# Nanobody edits against a charged helical surface

The site on this signal peptide-containing protein mixes acidic and basic side chains with leucines and aromatic rings, mostly on helices. A binder has to cover the nonpolar surface without stripping water from charged groups and leaving them unpaired. Nothing here is measured in a lab: structures and outcomes alike are computed predictions.

Target sequence: MKLKILTLTISTLMLLGGCTKQAEPEAAEVDYKAQFEESDRKIGEFLDQLDNPNTPQDVKVKILCHDYPEVYKTQYMPALIKISPKPYTEEKLLSDLKSATDYYKDAFGIKCNQ

Starting nanobody (VHH): DVQLVESGGGLVQPGGSLRLSCAASGFTVNYYAMGWFRQAPGKEREFIGAISLFSDNTYYAVSEKGRFTISRDNSKNTLYLQMNSLRPEDTAVYYCAASAAVLRPLVRENVDYWGQGTLVTVSS

Numbering runs sequentially along each chain, not by an antibody scheme. Initially, the binder's CDR2 residues S52, S55 and N57 hydrogen-bond to target D40. Binder F54 rests against target F36, L80, S84 and P85, while CDR3 reaches target L47, Y68, Y76 and Y103. Each variant is built on and compared with the reference, the best design so far.

## L103→I

L103→I in the binder's CDR3 has a neutral influence on predicted binding. The leucine has no consistent partner, whereas isoleucine lies against target D96 and A100. Binder N57 also gains a hydrogen bond to the backbone of target E37, and binder K65 a salt bridge with target D48. These additions bring no clear benefit, so the starting design remains the reference.

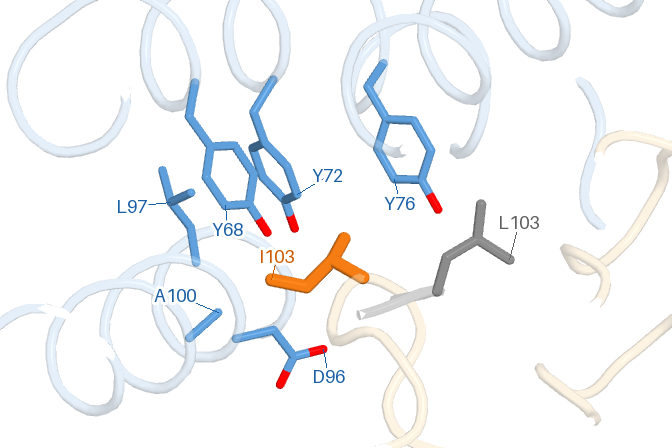
L103→I near target D96 and A100, with the old binder laid onto the new pose, the old side chain gray, the new one orange and target residues blue. The close-ups each come from a single predicted structure, whose polar contacts are dashed; the text goes by what most predictions agree on, which may be fewer bonds.

## L103→D

Predicted binding, given L103→D, drops. The binder no longer has a reliable placement, so there are no new contacts to interpret. Since isoleucine is tolerated here and sits by target D96, a plausible cause is a carboxylate brought close to another acid. Leucine stays.

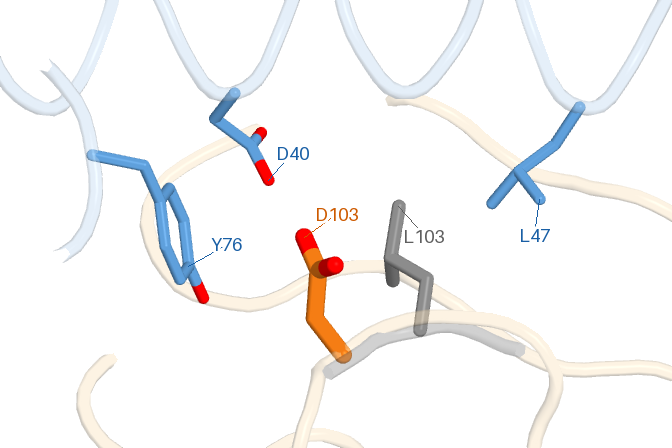
L103→D with target D40, L47 and Y76.

## N57→H

Where N57→H is made in CDR2, the binder's modelled affinity slips. Asparagine hydrogen-bonds to target D40, and with histidine the docking becomes uncertain. The larger ring may be unable to present a donor where the amide does. The edit is dropped.

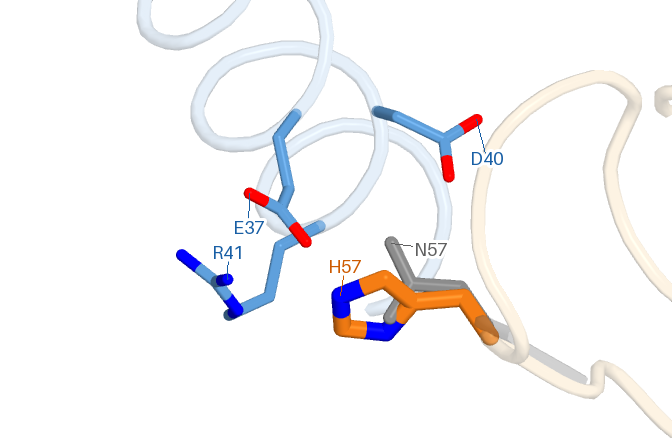
N57→H with target E37, D40 and R41.

## Y31→L and L53→E

For the Y31→L and L53→E variant, computed affinity declines. In the reference, CDR1's Y31 leans on target P85, and CDR2's L53 grazes target F36, Y76, L80 and Y88. The variant yields no dependable complex. Losing a ring against proline or placing a charge beside a largely nonpolar patch could each be responsible, and neither edit is kept.

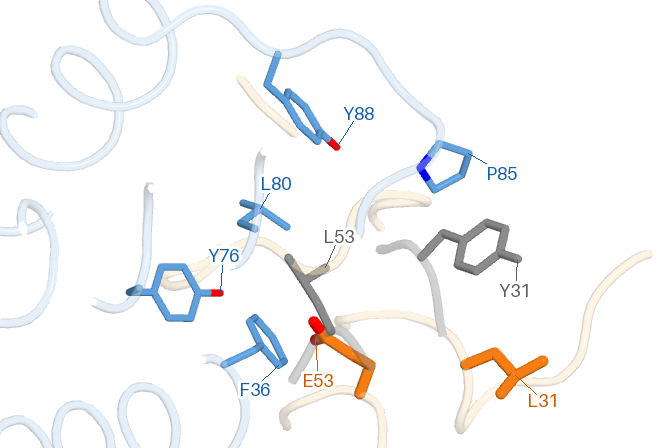
Y31→L and L53→E with target F36, Y76, L80, P85 and Y88.

## S55→H

Expected affinity after S55→H is reduced. The small CDR2 serine hydrogen-bonds to target D40, while the histidine variant cannot be placed with confidence. With binder S52 and N57 gathered around the same carboxylate, there is probably little room for a ring. Serine stays.

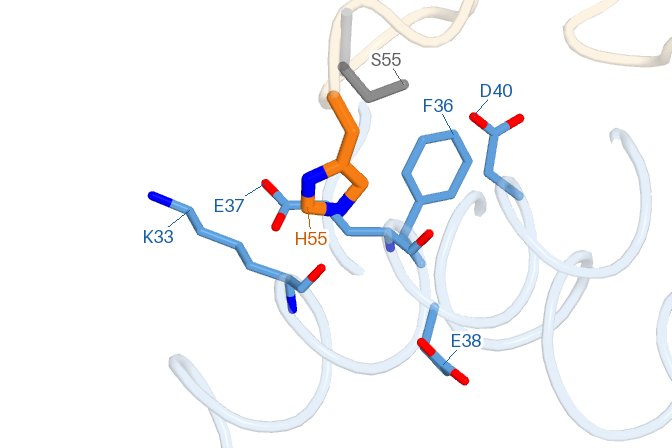
S55→H laid onto the earlier design's pose, with target F36, E37 and D40.

## S55→G and N57→D

Together, S55→G and N57→D in CDR2 disfavor predicted binding. Both original side chains hydrogen-bond to target D40, and the variant's position is unresolved. Glycine removes a hydroxyl and aspartate replaces a donor with a negative charge, so either could undermine recognition of that acid. The reference is unchanged.

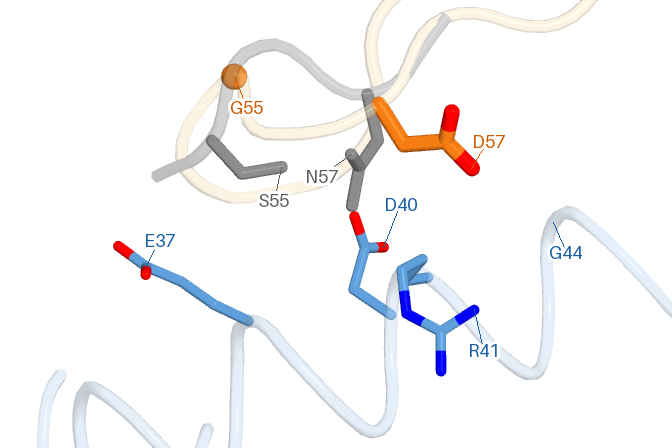
S55→G and N57→D laid onto the earlier design's pose, with target E37, D40 and R41.

## L53→Y and N57→Q

Modelled binding, given L53→Y and N57→Q, drops. Binder L53 only brushes the patch around target F36 and L80, while binder N57 bonds to target D40. Both replacements are larger and may crowd CDR2, although no trustworthy complex emerges to show this or to separate their effects. Both are discarded.

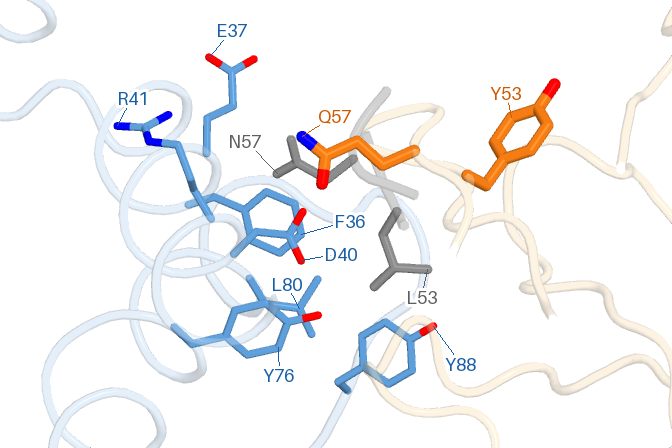
L53→Y and N57→Q with target F36, D40, Y76 and L80.

## N57→D

Where N57→D is made alone, predicted affinity slips. Aspartate has nearly the shape of asparagine but lacks the amide donor for target D40 and carries the same charge as that partner. The binding geometry is uncertain, but the result suggests that matching size is not enough here. Asparagine stays.

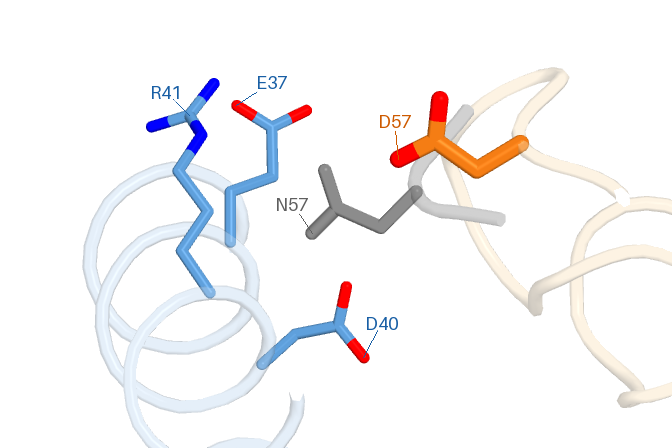
N57→D with target E37, D40 and R41.

## S55→R and A100→V

For the binder's S55→R and A100→V variant, expected affinity declines. S55 originally bonds to target D40, and CDR3's A100 skims target K86, K92 and D96. No reliable arrangement is found for the new pair. Arginine's charge suits an acid, but its bulk may not fit, and the valine's share is unknown. Neither edit carries forward.

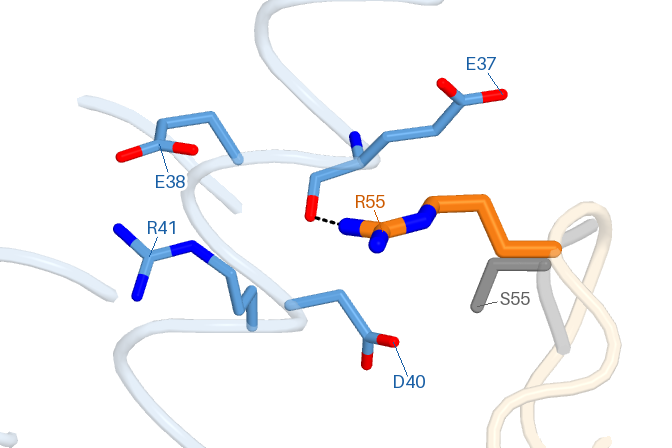
S55→R with target E37, E38, D40 and R41.

## A100→E

Predicted affinity after A100→E in the binder's CDR3 is greatly improved. Alanine makes only glancing contact with target K86, K92 and D96, and glutamate likewise just grazes the two lysines, so direct contacts do not explain the gain. Longer-range attraction between the carboxylate and those lysines is a reasonable inference. This variant becomes the reference.

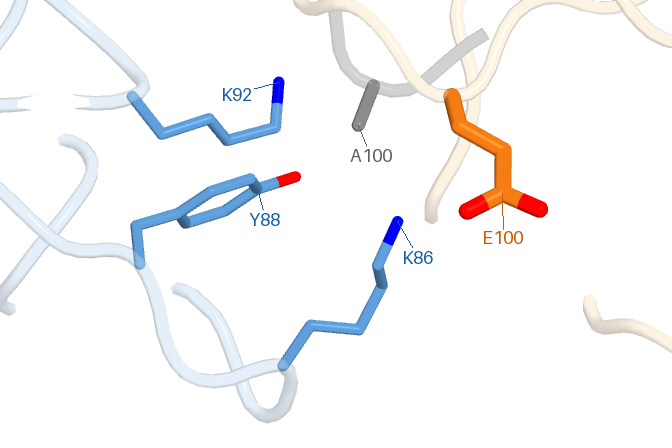
Binder A100→E with target K86, Y88 and K92.

## Y31→D and S55→R

Y31→D with S55→R strongly disfavors computed binding. In the new reference, binder Y31 covers target P85 and K86, and binder S55 still bonds to target D40. The variant has no well-defined placement. Lost aromatic packing and crowding around D40 are both plausible causes, and both edits are dropped.

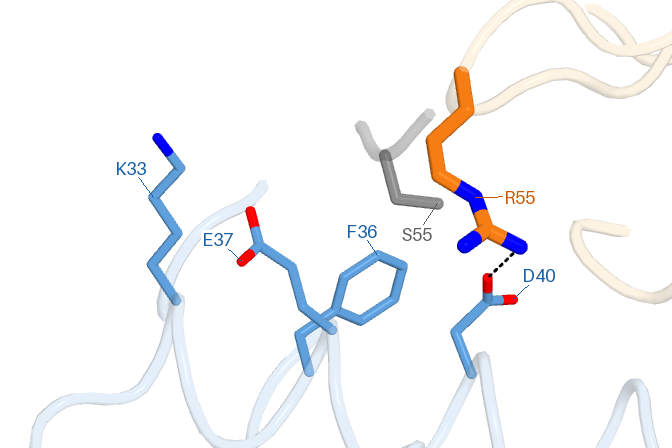
S55→R with target K33, F36, E37 and D40.

## Y31→R and V107→Y

Expected binding, given Y31→R and V107→Y, drops sharply. Binder Y31 lies on target P85 and K86, and CDR3's V107 on target Y103; the variant's contacts are too uncertain to read. Arginine could be repelled by the lysine, or tyrosine could be too large to replace valine. The reference stands.

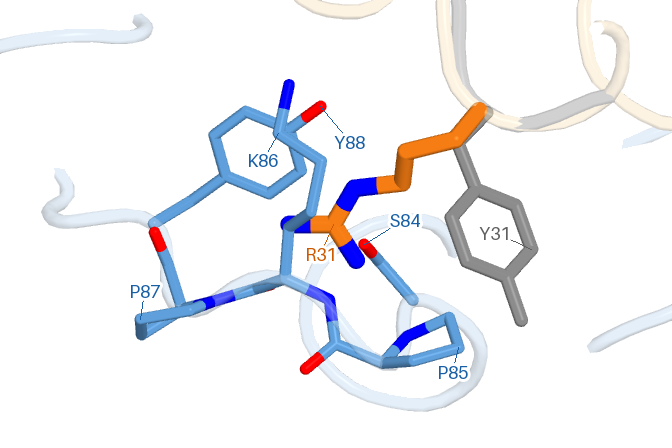
Y31→R laid onto the earlier design's pose, with target P85, K86 and Y88.

## F54→W

Where F54→W is made in CDR2, modelled affinity falls steeply. Tryptophan touches the same target residues as phenylalanine: F36, L80, I83, S84 and P85. However, the hydrogen bond from this position's backbone to target K33 disappears. The larger ring may displace the loop, though the contacts explain so large a loss only in part. Phenylalanine stays.

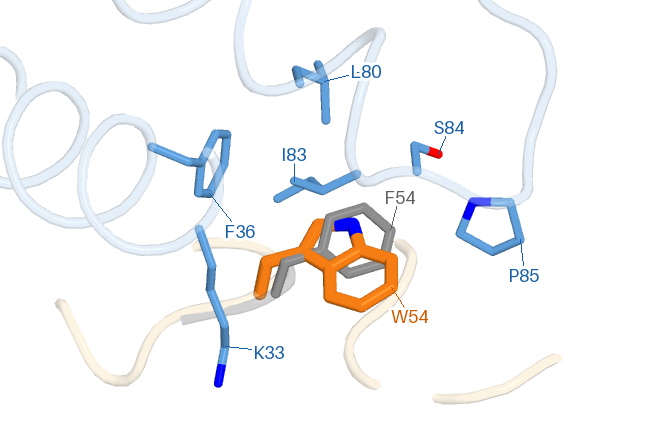
F54→W with target K33, F36, L80, I83, S84 and P85.

## V102→F and L103→N

For the V102→F and L103→N variant, predicted affinity declines severely. CDR3's V102 nestles among target L80, Y88, L93 and D96, with its backbone bonded to D96, while binder L103 now meets target D96 and A100. The variant gives no credible docking. Phenylalanine may overfill the valine's space, and asparagine may weaken the adjacent packing. Neither is kept.

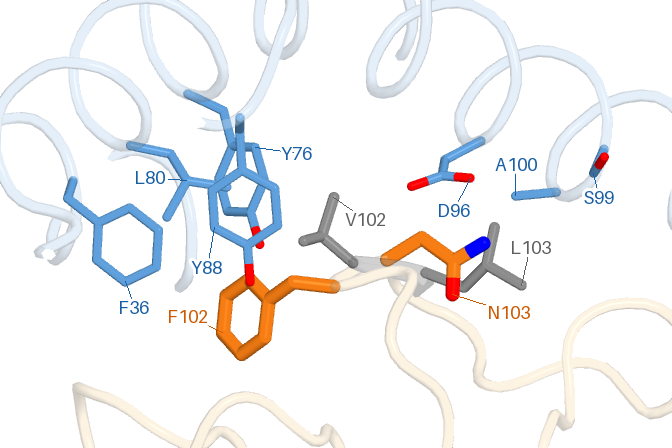
V102→F and L103→N with target L80, Y88, D96 and A100.

## P105→R and V107→I

Computed affinity after P105→R and V107→I in CDR3 is improved. Proline contacts target L47, Y103 and Y104; arginine keeps the first two and adds a hydrogen bond to Y103. Isoleucine, like valine, sits against target Y103.

Elsewhere, binder Y59 gains a hydrogen bond to the backbone of target L47 and contact with target D48. Binder V102 picks up target Y76, while binder F54 loses target F36. Arginine's long stem and polar tip may suit a tyrosine partner, but the gain cannot be assigned to either edit alone. Both enter the reference.

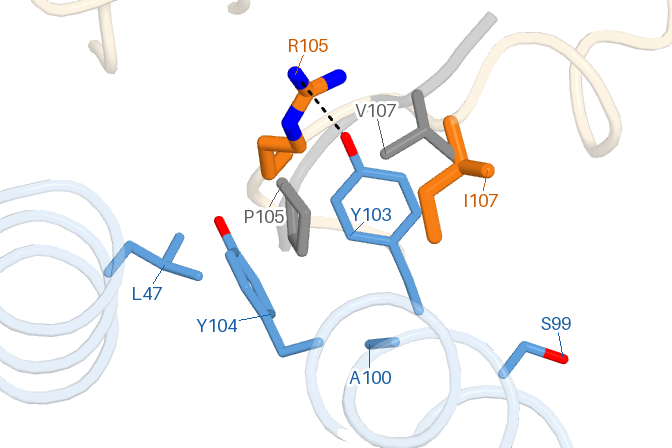
P105→R and V107→I with target L47, Y103 and Y104.

## R104→Q

R104→Q in CDR3 has a neutral influence on modelled binding. Arginine lies against target D40 and I43 and forms a salt bridge with D40. Glutamine retains the I43 contact and hydrogen-bonds to target D40 and Y76, and binder F54 regains target F36. These interactions apparently make up for the lost charge pair. The reference keeps arginine.

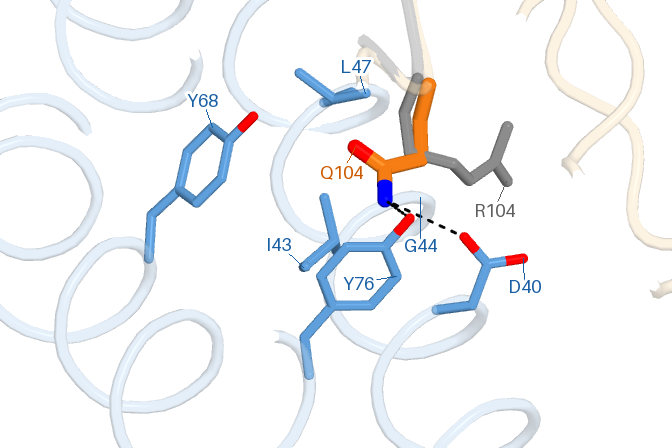
R104→Q with target D40, I43 and Y76.

## V102→L and I107→N

Predicted binding, given V102→L and I107→N, drops sharply. Leucine preserves the backbone bond to target D96 and the contact with target Y88, but loses valine's packing against target Y76, L80 and L93. Asparagine still touches target Y103, though with a more polar surface.

New contacts from binder F54 to target F36 and binder L103 to target D96 do not compensate. The lost packing suggests that leucine fits poorly, but asparagine may contribute too. Both edits are discarded.

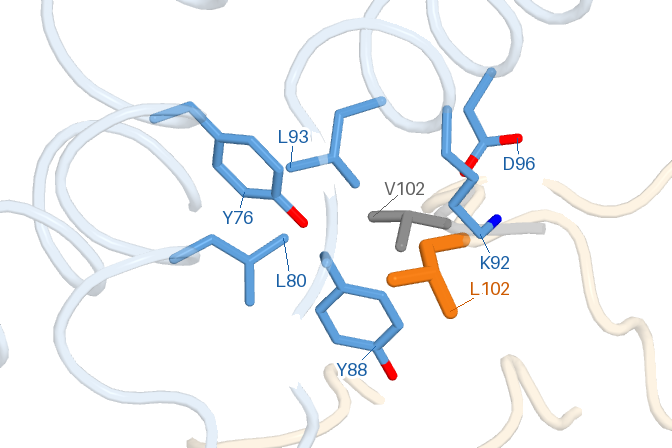
V102→L with target Y76, L80, Y88, L93 and D96.

## R105→Y

Where R105→Y is made, the binder's expected affinity slips. Tyrosine keeps contact with target L47 and Y103 and adds target A100, but the hydrogen bond to Y103 is gone, and binder R104 leaves target I43. Binder L53 and L103 gain contacts with target F36 and Y72 respectively, and binder V102 a backbone bond to target Y76. The losses seem to matter more than these additions, and arginine stays.

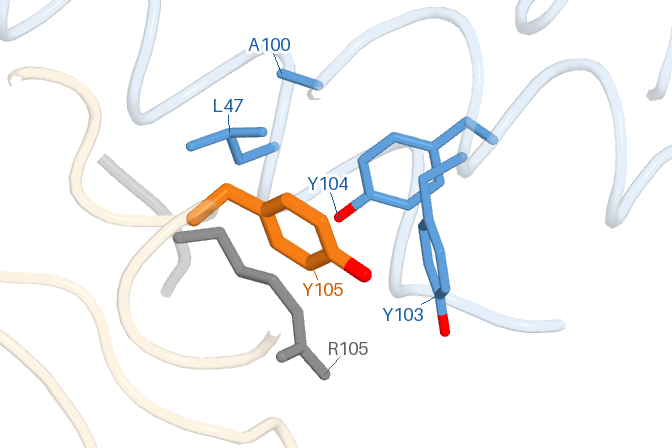
R105→Y with target L47, A100, Y103 and Y104.

## F54→G

For the F54→G variant, computed affinity declines. Phenylalanine covers target L80, I83, S84 and P85 and bonds through its backbone to target K33, whereas glycine scarcely reaches target K33 and F36. Removing the ring probably leaves that patch uncovered and may loosen CDR2. The edit is dropped.

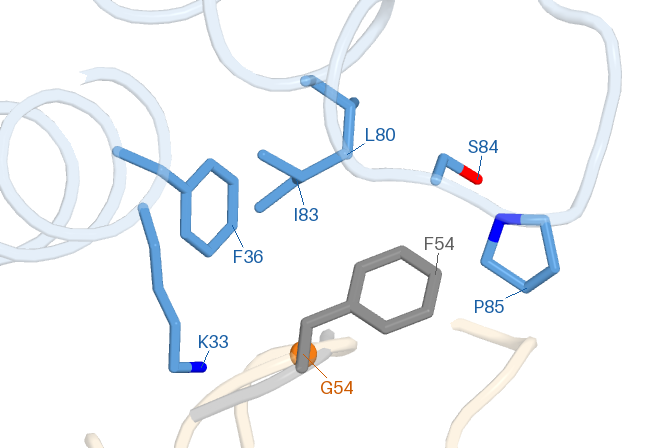
F54→G with target K33, F36, L80, I83 and P85.

## The design with A100→E, P105→R and V107→I

The best design overall carries these three edits. Its interface is modelled with confidence, and it is predicted to bind far better than the start.

Final sequence: DVQLVESGGGLVQPGGSLRLSCAASGFTVNYYAMGWFRQAPGKEREFIGAISLFSDNTYYAVSEKGRFTISRDNSKNTLYLQMNSLRPEDTAVYYCAASEAVLRRLIRENVDYWGQGTLVTVSS

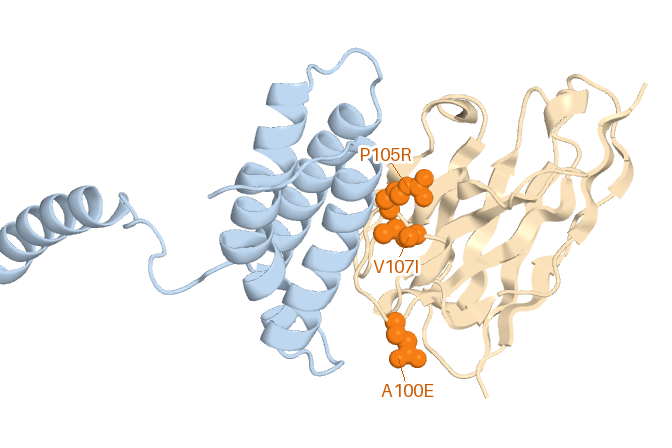
The whole final complex, with the target pale blue, the binder pale orange and the side chains that differ from the start as orange spheres.

## What this target wants from a binder

The predictions favor small, neutral hydrogen-bond donors around target D40, supplied by binder S52, S55 and N57. S52 is untested, but every variant that alters S55 or N57 fares worse, so bulk and negative charge are best avoided there.

On the nonpolar surface, they favor closely fitted side chains. Phenylalanine at binder position 54, against target L80, I83 and P85, outperforms both tryptophan and glycine. Valine at binder 102 sits among target Y76, L80, Y88 and L93, and larger residues fare badly, though only in paired edits. The same caveat applies to keeping binder Y31 on target P85.

Elsewhere in CDR3, the clearest preference is glutamate at binder 100, near target K86 and K92. Binder 103 accepts leucine or isoleucine but not aspartate, and binder 104 can engage target D40 with arginine or glutamine. Against target Y103, the predictions favor binder R105, which both packs and hydrogen-bonds, together with the aliphatic I107. Tyrosine at binder 105 is best avoided despite the extra contacts it brings.